# Shaping a nanobody for a RimI-like acetylase

How does a binder grip a surface where oily side chains sit among charged groups and exposed backbone? It has to cover the nonpolar atoms while giving polar atoms new partners for the water they lose. That is the problem posed by this site, a meeting of helix, strands and loop on the ribosomal protein S18 acetylase RimI-like enzyme from Kineosporiaceae.

Target sequence: MSVLRPAVPDDAPALAAVHVAGWRAGYRGLVRDDYLDALDPSAREARWRTTASGPDGVLVVEEDGALVALCAFGPCRDDDLPDEAGEVRSLYVLPEHWGTGVGGRLLAAATAELLAVGADEPPVLWALTGNTRARRFYERRGWHPDGTTRVVERAELDGVPAVTFPEVRHRLTAAGAQE

Starting nanobody: EVQLVESGGGLVQPGGSLRLSCAASGRTSSIINMAWYRQAPGKGRELVAGITRAGVAGYADSVKGRFTISRDNAKNTLYLQMNSLRPEDTAVYYCVAATKKRGWGNYFAEGLFDYWGQGTLVTVSS

This is the structural model for those sequences.
Amino acid sequence: MSVLRPAVPDDAPALAAVHVAGWRAGYRGLVRDDYLDALDPSAREARWRTTASGPDGVLVVEEDGALVALCAFGPCRDDDLPDEAGEVRSLYVLPEHWGTGVGGRLLAAATAELLAVGADEPPVLWALTGNTRARRFYERRGWHPDGTTRVVERAELDGVPAVTFPEVRHRLTAAGAQE
Amino acid sequence: EVQLVESGGGLVQPGGSLRLSCAASGRTSSIINMAWYRQAPGKGRELVAGITRAGVAGYADSVKGRFTISRDNAKNTLYLQMNSLRPEDTAVYYCVAATKKRGWGNYFAEGLFDYWGQGTLVTVSS
Repeated sequence: MSVLRPAVPDDAPALAAVHVAGWRAGYRGLVRDDYLDALDPSAREARWRTTASGPDGVLVVEEDGALVALCAFGPCRDDDLPDEAGEVRSLYVLPEHWGTGVGGRLLAAATAELLAVGADEPPVLWALTGNTRARRFYERRGWHPDGTTRVVERAELDGVPAVTFPEVRHRLTAAGAQE
Repeated sequence: EVQLVESGGGLVQPGGSLRLSCAASGRTSSIINMAWYRQAPGKGRELVAGITRAGVAGYADSVKGRFTISRDNAKNTLYLQMNSLRPEDTAVYYCVAATKKRGWGNYFAEGLFDYWGQGTLVTVSS
């Protein structure tokens, strides 16, 4: 049974596991291997518990009672846009569920939640510049680069140096909002 | 100002089914999230199920797999299909609506709901 629902704080261990699995599978070849290998789901549980309890949105998909995907979203944090624009902050699907439609369902639901708040400004998301699969996935669903880029740094992990990677901002066009 | 009117409650045997409806009127375009809360005799109010304007539904653990919430935004109506009813489902069921933005999380907490219906009694008894 496939269920799409809001996350609850007790999902935190599973959210952390999906998050780390999503990084390891989705960013191989884009982020240093030693960094990906050093990620520890247990180190992320407290933050996910806080996020699932807070004002920002987290949606999940369960298959047969196990979380297989997550999408976090909330106010836009970019200086050149109003908070009301909204932002898809994370979208991760376990690799064995890629190509099953789960990611598309989850993105569509999160997008609908962002748009239902009533903002006129299109929501944003950031994707790693080199992540061709993710960028194609978003573009097919109406999300297009808006010309804005940034470089993101993630802090070192227990003796593993920090990583940096470039990202491209995408905006949802009106034509794609209906998927 | 929003008014909510529940219907569909009644007496049913264990294992039976009921469908609750809630008609919303007034400033219905301002409604964001809706939910069903229930209150059994001598107990506090508890969330049964909630649904966002965009259709994302959440359920209390005690009703998962047995109850289905839905809404028709064009008709301004909220539904609760209750199957496999148990004596512990006996309660007054309230339709509730929220009209103010609260962010995207913490969807169905009781304090978010501005408007409450009068309630409809569901009794599950052999």

All structures and binding outcomes here are computed, with no affinity measurements behind them. Residues are numbered sequentially along each chain, not by an antibody scheme. Each round is compared with the baseline, the best design so far, and its substitutions carry forward only if predicted binding improves.

## Round 1: W104P/Y107D

In the binder's CDR3 loop, W104 lies against target F73, G74, P75, E113, L114 and V117, and hydrogen-bonds to the backbones of P55 and E113. Binder Y107 rests on target P6. What happens with proline and aspartate in their places?

Prediction: Computed binding goes down sharply, and no reliable bound arrangement emerges. Proline lacks tryptophan's broad ring and both its NH donors, while aspartate brings charge to a nonpolar contact. Either could be responsible.

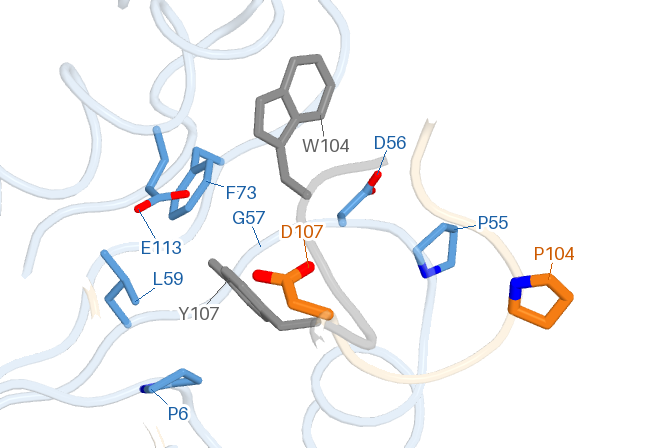
W104P/Y107D is overlaid on the baseline pose near target P6, P55, F73 and E113, with old side chains gray, new ones orange and target residues blue. In every panel, a dashed line is a polar contact in that particular model; the text follows the consensus of the predictions, so the two can differ.

## Round 2: T52N

T52, in the binder's CDR2, touches target E113 and hydrogen-bonds to it. How does asparagine, another hydrogen-bond donor, compare?

Prediction: The substitution is expected to reduce affinity. Its contacts are uncertain, but the longer amide may be unable to put a donor where threonine holds its hydroxyl.

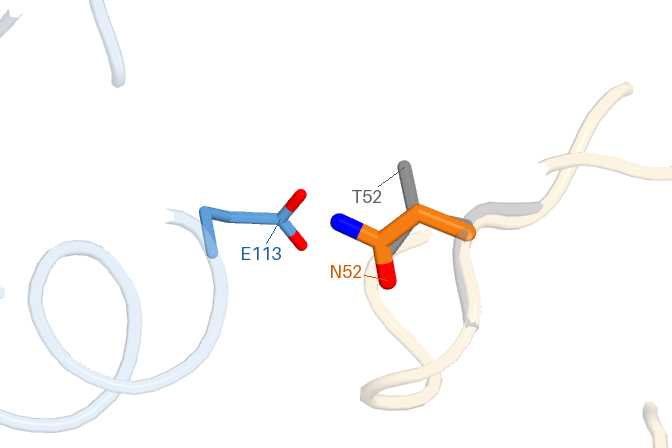
T52N is overlaid on the baseline pose beside target E113.

## Round 3: A98Q/F108L

Neither A98 nor F108 in the binder's CDR3 keeps a steady contact with the target. What follows from enlarging one and shrinking the other?

Prediction: Predicted binding is weaker, with no dependable placement of the nanobody. Direct contacts do not explain this, though either residue might support the loop's shape.

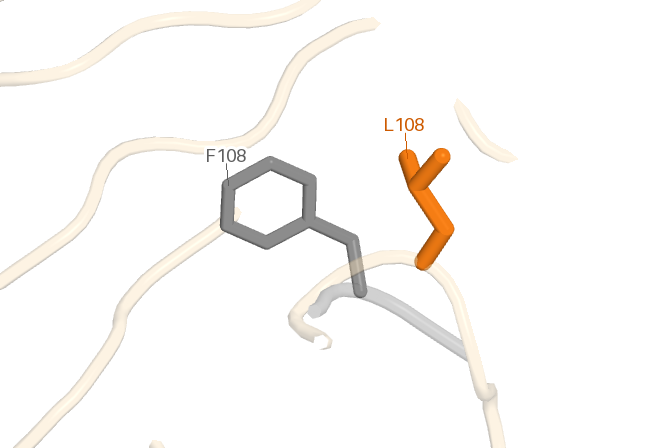
F108L is overlaid on the baseline pose, with no target residue near enough to draw.

## Round 4: G58R/K101Y/G105S

Binder G58 grazes target P6, binder K101 leans on target V117, and binder G105 shares a backbone hydrogen bond with target P55. How do arginine, tyrosine and serine fare here?

Prediction: Together they are predicted to diminish binding, and the bound geometry is unclear. A side chain at either glycine might crowd the interface, but the three effects cannot be separated.

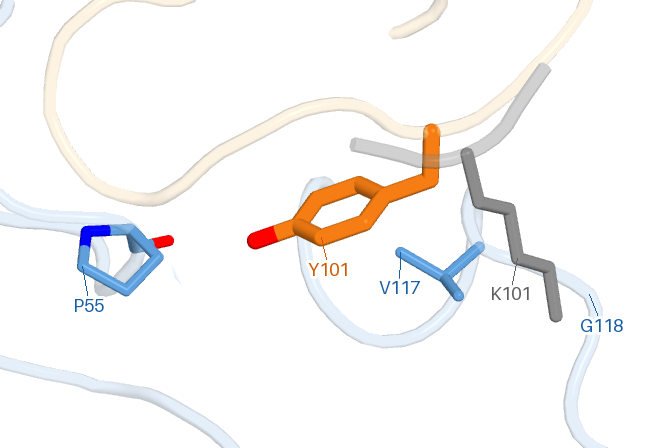
K101Y is overlaid on the baseline pose near target P55, V117 and G118.

## Round 5: T52H

Binder T52 meets target E113 with a compact, hydroxyl-bearing side chain. What if a histidine ring faces that glutamate instead?

Prediction: Predicted binding is far weaker, and the new contacts cannot be assigned. Taken with asparagine, this suggests that the position needs threonine's size and geometry as well as its polarity.

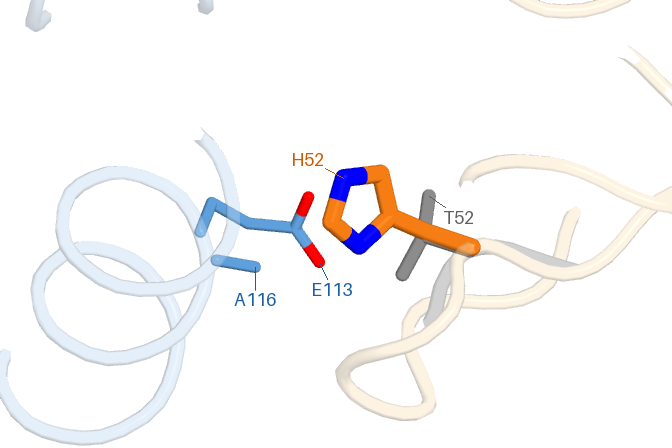
T52H is overlaid on the baseline pose beside target E113 and A116.

## Round 6: A54G/V56D/Y107F

Binder A54 sits against target A112 and E113, while binder V56 nestles among target L4, P6, L59 and E113. Binder Y107 also meets P6. What comes of removing a methyl, adding an acid and dropping a hydroxyl?

Prediction: Computed binding goes down, leaving no trustworthy pose. Aspartate is a plausible cause, since it would put negative charge among leucines and beside a glutamate, but it is not tested alone.

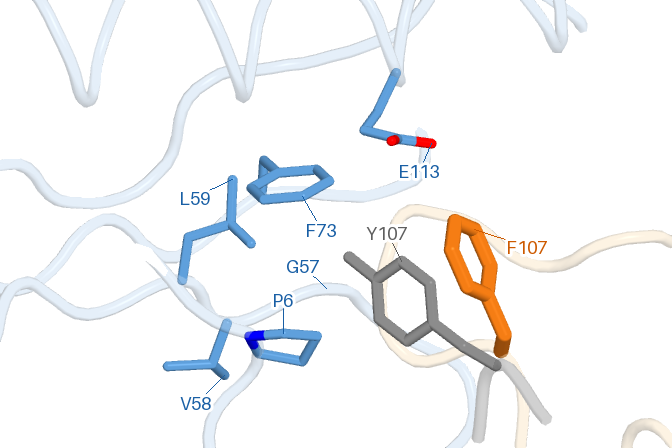
Y107F is shown with target P6, G57, L59 and F73.

## Round 7: G105K

Binder G105 bonds to target P55 through its main chain. Does giving it a lysine side chain matter?

Prediction: Lysine is expected to reduce affinity. With no settled structure to inspect, the likely reason is that glycine permits a close approach or backbone bend that other residues disfavor.

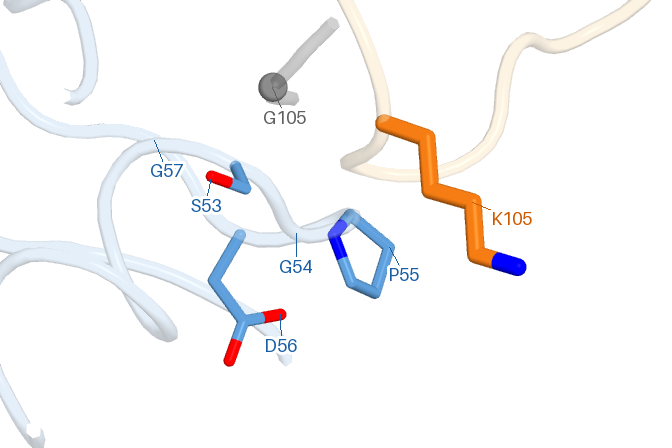
G105K is overlaid on the baseline pose along target S53 through G57.

## Round 8: I32R/V56F

I32, in the binder's CDR1, only brushes target A116, and binder V56 contacts target L4, P6, L59 and E113. What do the larger arginine and phenylalanine do?

Prediction: The pair is predicted to diminish binding, and its placement is uncertain. Phenylalanine may overfill the space that valine occupies, although arginine could also contribute.

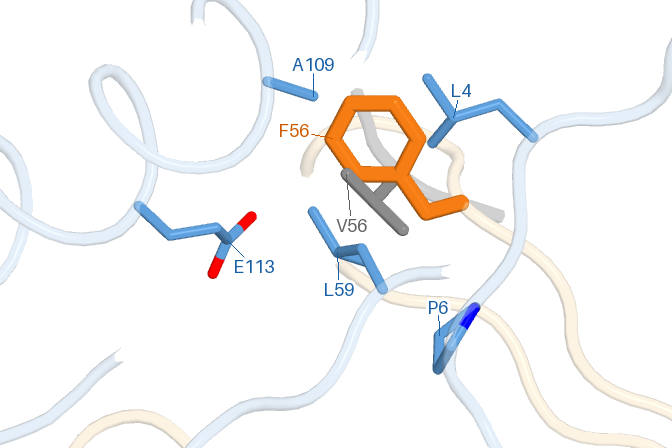
V56F is shown with target L4, P6, L59 and E113.

## Round 9: G103L/Y107K

Binder G103 makes glancing contact with target P55, and binder Y107 covers target P6. How does the design respond to leucine and lysine?

Prediction: Predicted binding is weaker, without a well-defined complex. Aromatic rings pair well with proline, so trading one for a flexible, charged chain may be costly. Leucine's share is unknown.

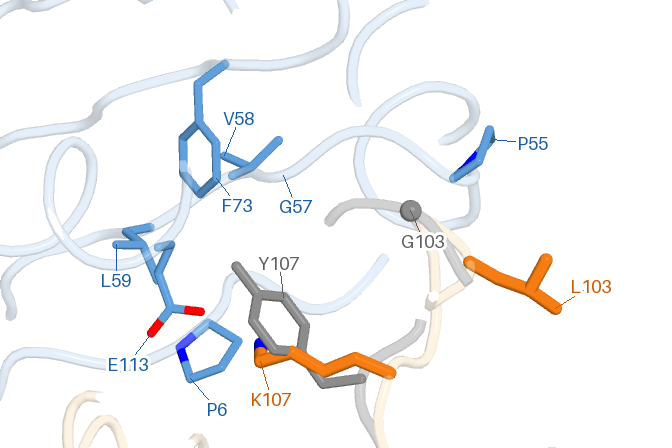
G103L/Y107K is overlaid on the baseline pose near target P6, P55, G57 and L59.

## Round 10: G105R

Binder G105 hydrogen-bonds to target P55, next to the acidic D56. What does arginine bring to this spot?

Prediction: Computed binding goes down, and no contacts can be read with confidence. As with lysine, any charge attraction seems insufficient to repay the loss of glycine's compactness or flexibility.

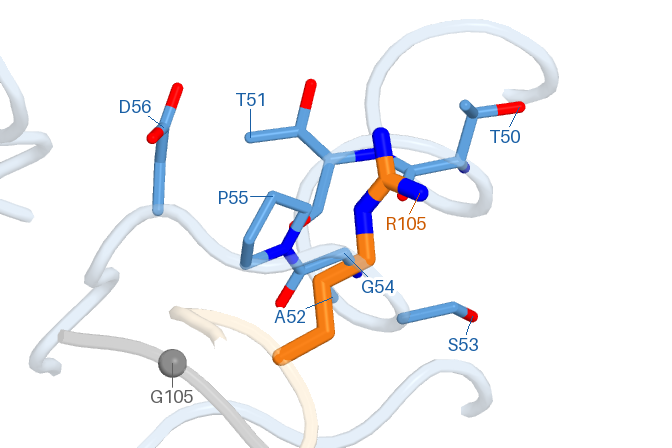
G105R is overlaid on the baseline pose along target T50 through D56.

## Round 11: V56Y

Binder V56 fits against target L4, P6, L59 and E113. What is the effect of tyrosine as the only substitution?

Prediction: It is expected to reduce affinity, so the starting design remains the baseline. The pose is unresolved, but the aspartate, phenylalanine and tyrosine variants all fit a preference for a modest aliphatic group.

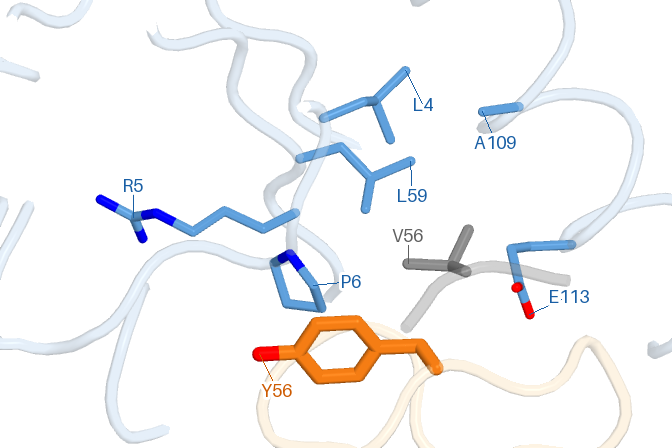
V56Y is shown with target L4, R5, P6, L59 and E113.

## Round 12: G103I

Binder G103 scarcely reaches target P55. What happens when it becomes a branched isoleucine?

Prediction: This is predicted to boost binding, and G103I enters the baseline. Isoleucine still only skims P55, but binder R102 now hydrogen-bonds to the backbone of target D83 and rests against E84. The benefit may therefore be indirect, arising from a shift in the loop's shape.

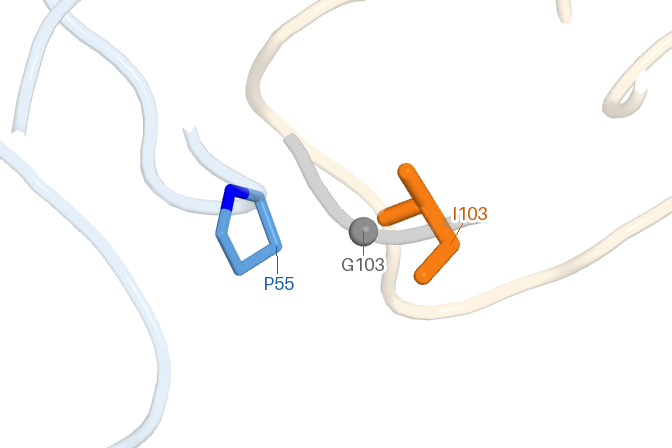
G103I is shown beside target P55.

## Round 13: I32Y/L112V

In this baseline, binder I32 lies against target V117, while binder L112 has no lasting target contact. How do tyrosine and valine compare?

Prediction: Computed binding goes up, and both substitutions are kept. Y32 lightly touches target A116 and V117, binder V112 makes no steady contact, and binder Y107 gains packing against target G57. A subtle reseating is possible, but the contacts do not show which substitution helps.

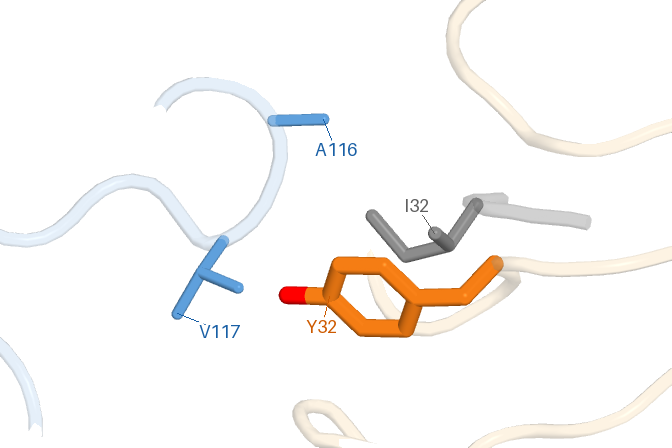
I32Y is shown with target A116 and V117.

## Round 14: K101F/I103G/Y107F

Binder K101 now just grazes target V117, as binder I103 does target P55. Binder Y107 covers target P6, G57 and L59. What results from two phenylalanines and a return to glycine?

Prediction: The trio is expected to enhance affinity and becomes the baseline. F101 packs against V117, F107 keeps tyrosine's three partners, and G103 stays marginal. Binder R53 gains packing on target A116 and a hydrogen bond to its backbone, and binder W104 gains packing on target E113.

The binder also gives up R102's salt bridge to target D83, G105's backbone bond to target D56, and N106's contact with target S53. Better coverage of the helix plausibly outweighs these losses, though no single substitution can take the credit.

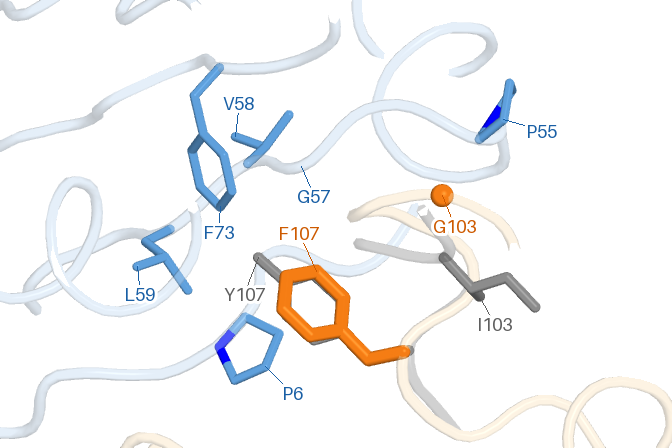
I103G/Y107F is shown with target P6, P55, G57 and L59.

## Round 15: Y32P/N106P/F107Y

Binder Y32 now rests on target V117, binder N106 shares a backbone hydrogen bond with target G54, and binder F107 contacts target P6, G57 and L59. What do two prolines and a restored hydroxyl change?

Prediction: Computed binding is about the same, so the baseline stands. P32 has no steady contact, and P106 trades the G54 bond for packing on target S53. Y107 keeps P6 and G57, loses L59, and hydrogen-bonds to the backbone of target V58. Binder R53 loses its bond to target A116. The gains and losses may roughly cancel.

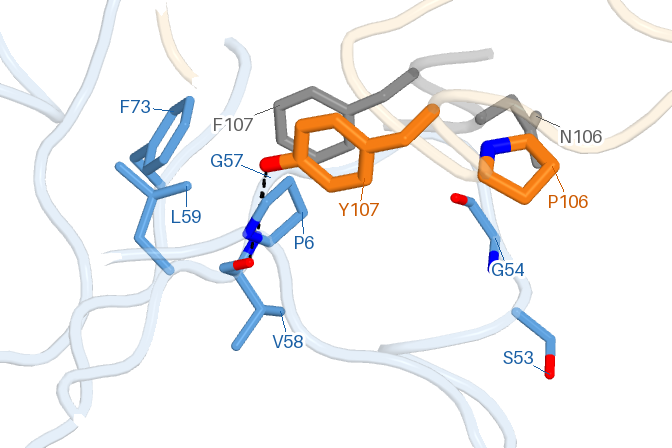
N106P/F107Y is shown with target P6, S53, G54, G57 and V58.

## What this target wants from a binder

The best design comes from round 14 and differs from the start by I32Y/K101F/Y107F/L112V. Its predicted binding is far stronger than the starting design's, and its interface is modelled with moderate confidence.

Final nanobody: EVQLVESGGGLVQPGGSLRLSCAASGRTSSIYNMAWYRQAPGKGRELVAGITRAGVAGYADSVKGRFTISRDNAKNTLYLQMNSLRPEDTAVYYCVAATKFRGWGNFFAEGVFDYWGQGTLVTVSS

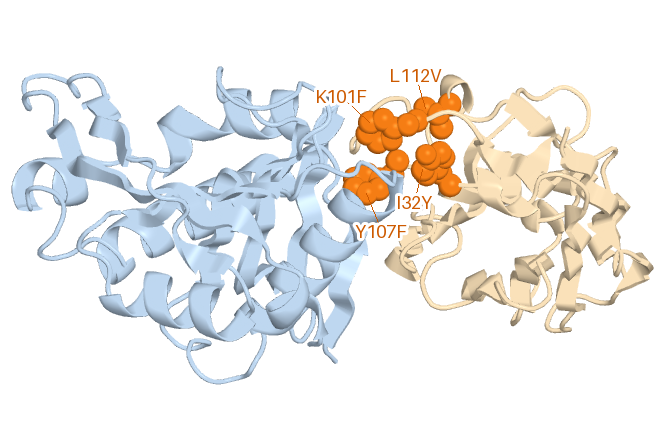
The final complex is shown with the target pale blue, the binder pale orange, and side chains that differ from the start as orange spheres.

The predictions favor a large aromatic at the heart of the interface. Binder W104 spans target F73 to P75 and the helix residues E113, L114 and V117. Its main chain, with those of binder G105 and N106, hydrogen-bonds to the target loop at G54 and P55. Glycine is preferred at binder position 105, whereas the choice at 103 appears to depend on context.

In CDR2, the predictions favor compact residues: threonine at 52 to bond with target E113, alanine at 54 against the helix, and valine at 56 for target L4, P6 and L59. Binder R53 adds a bond to the backbone of target A116.

Around these, the favored design sets binder Y32 and F101 against target V117, and binder F107 over target P6, G57 and L59. Tyrosine also appears acceptable at 107. The evidence for these rings, as for W104 and A54, comes from modelled contacts and combined substitutions.

The predictions argue against asparagine or histidine at binder position 52, bulky rings at 56, and long basic side chains at 105. More tentatively, they discourage charge at 56 or 107, proline at 104, and assuming that CDR3 residues without target contacts are free to change.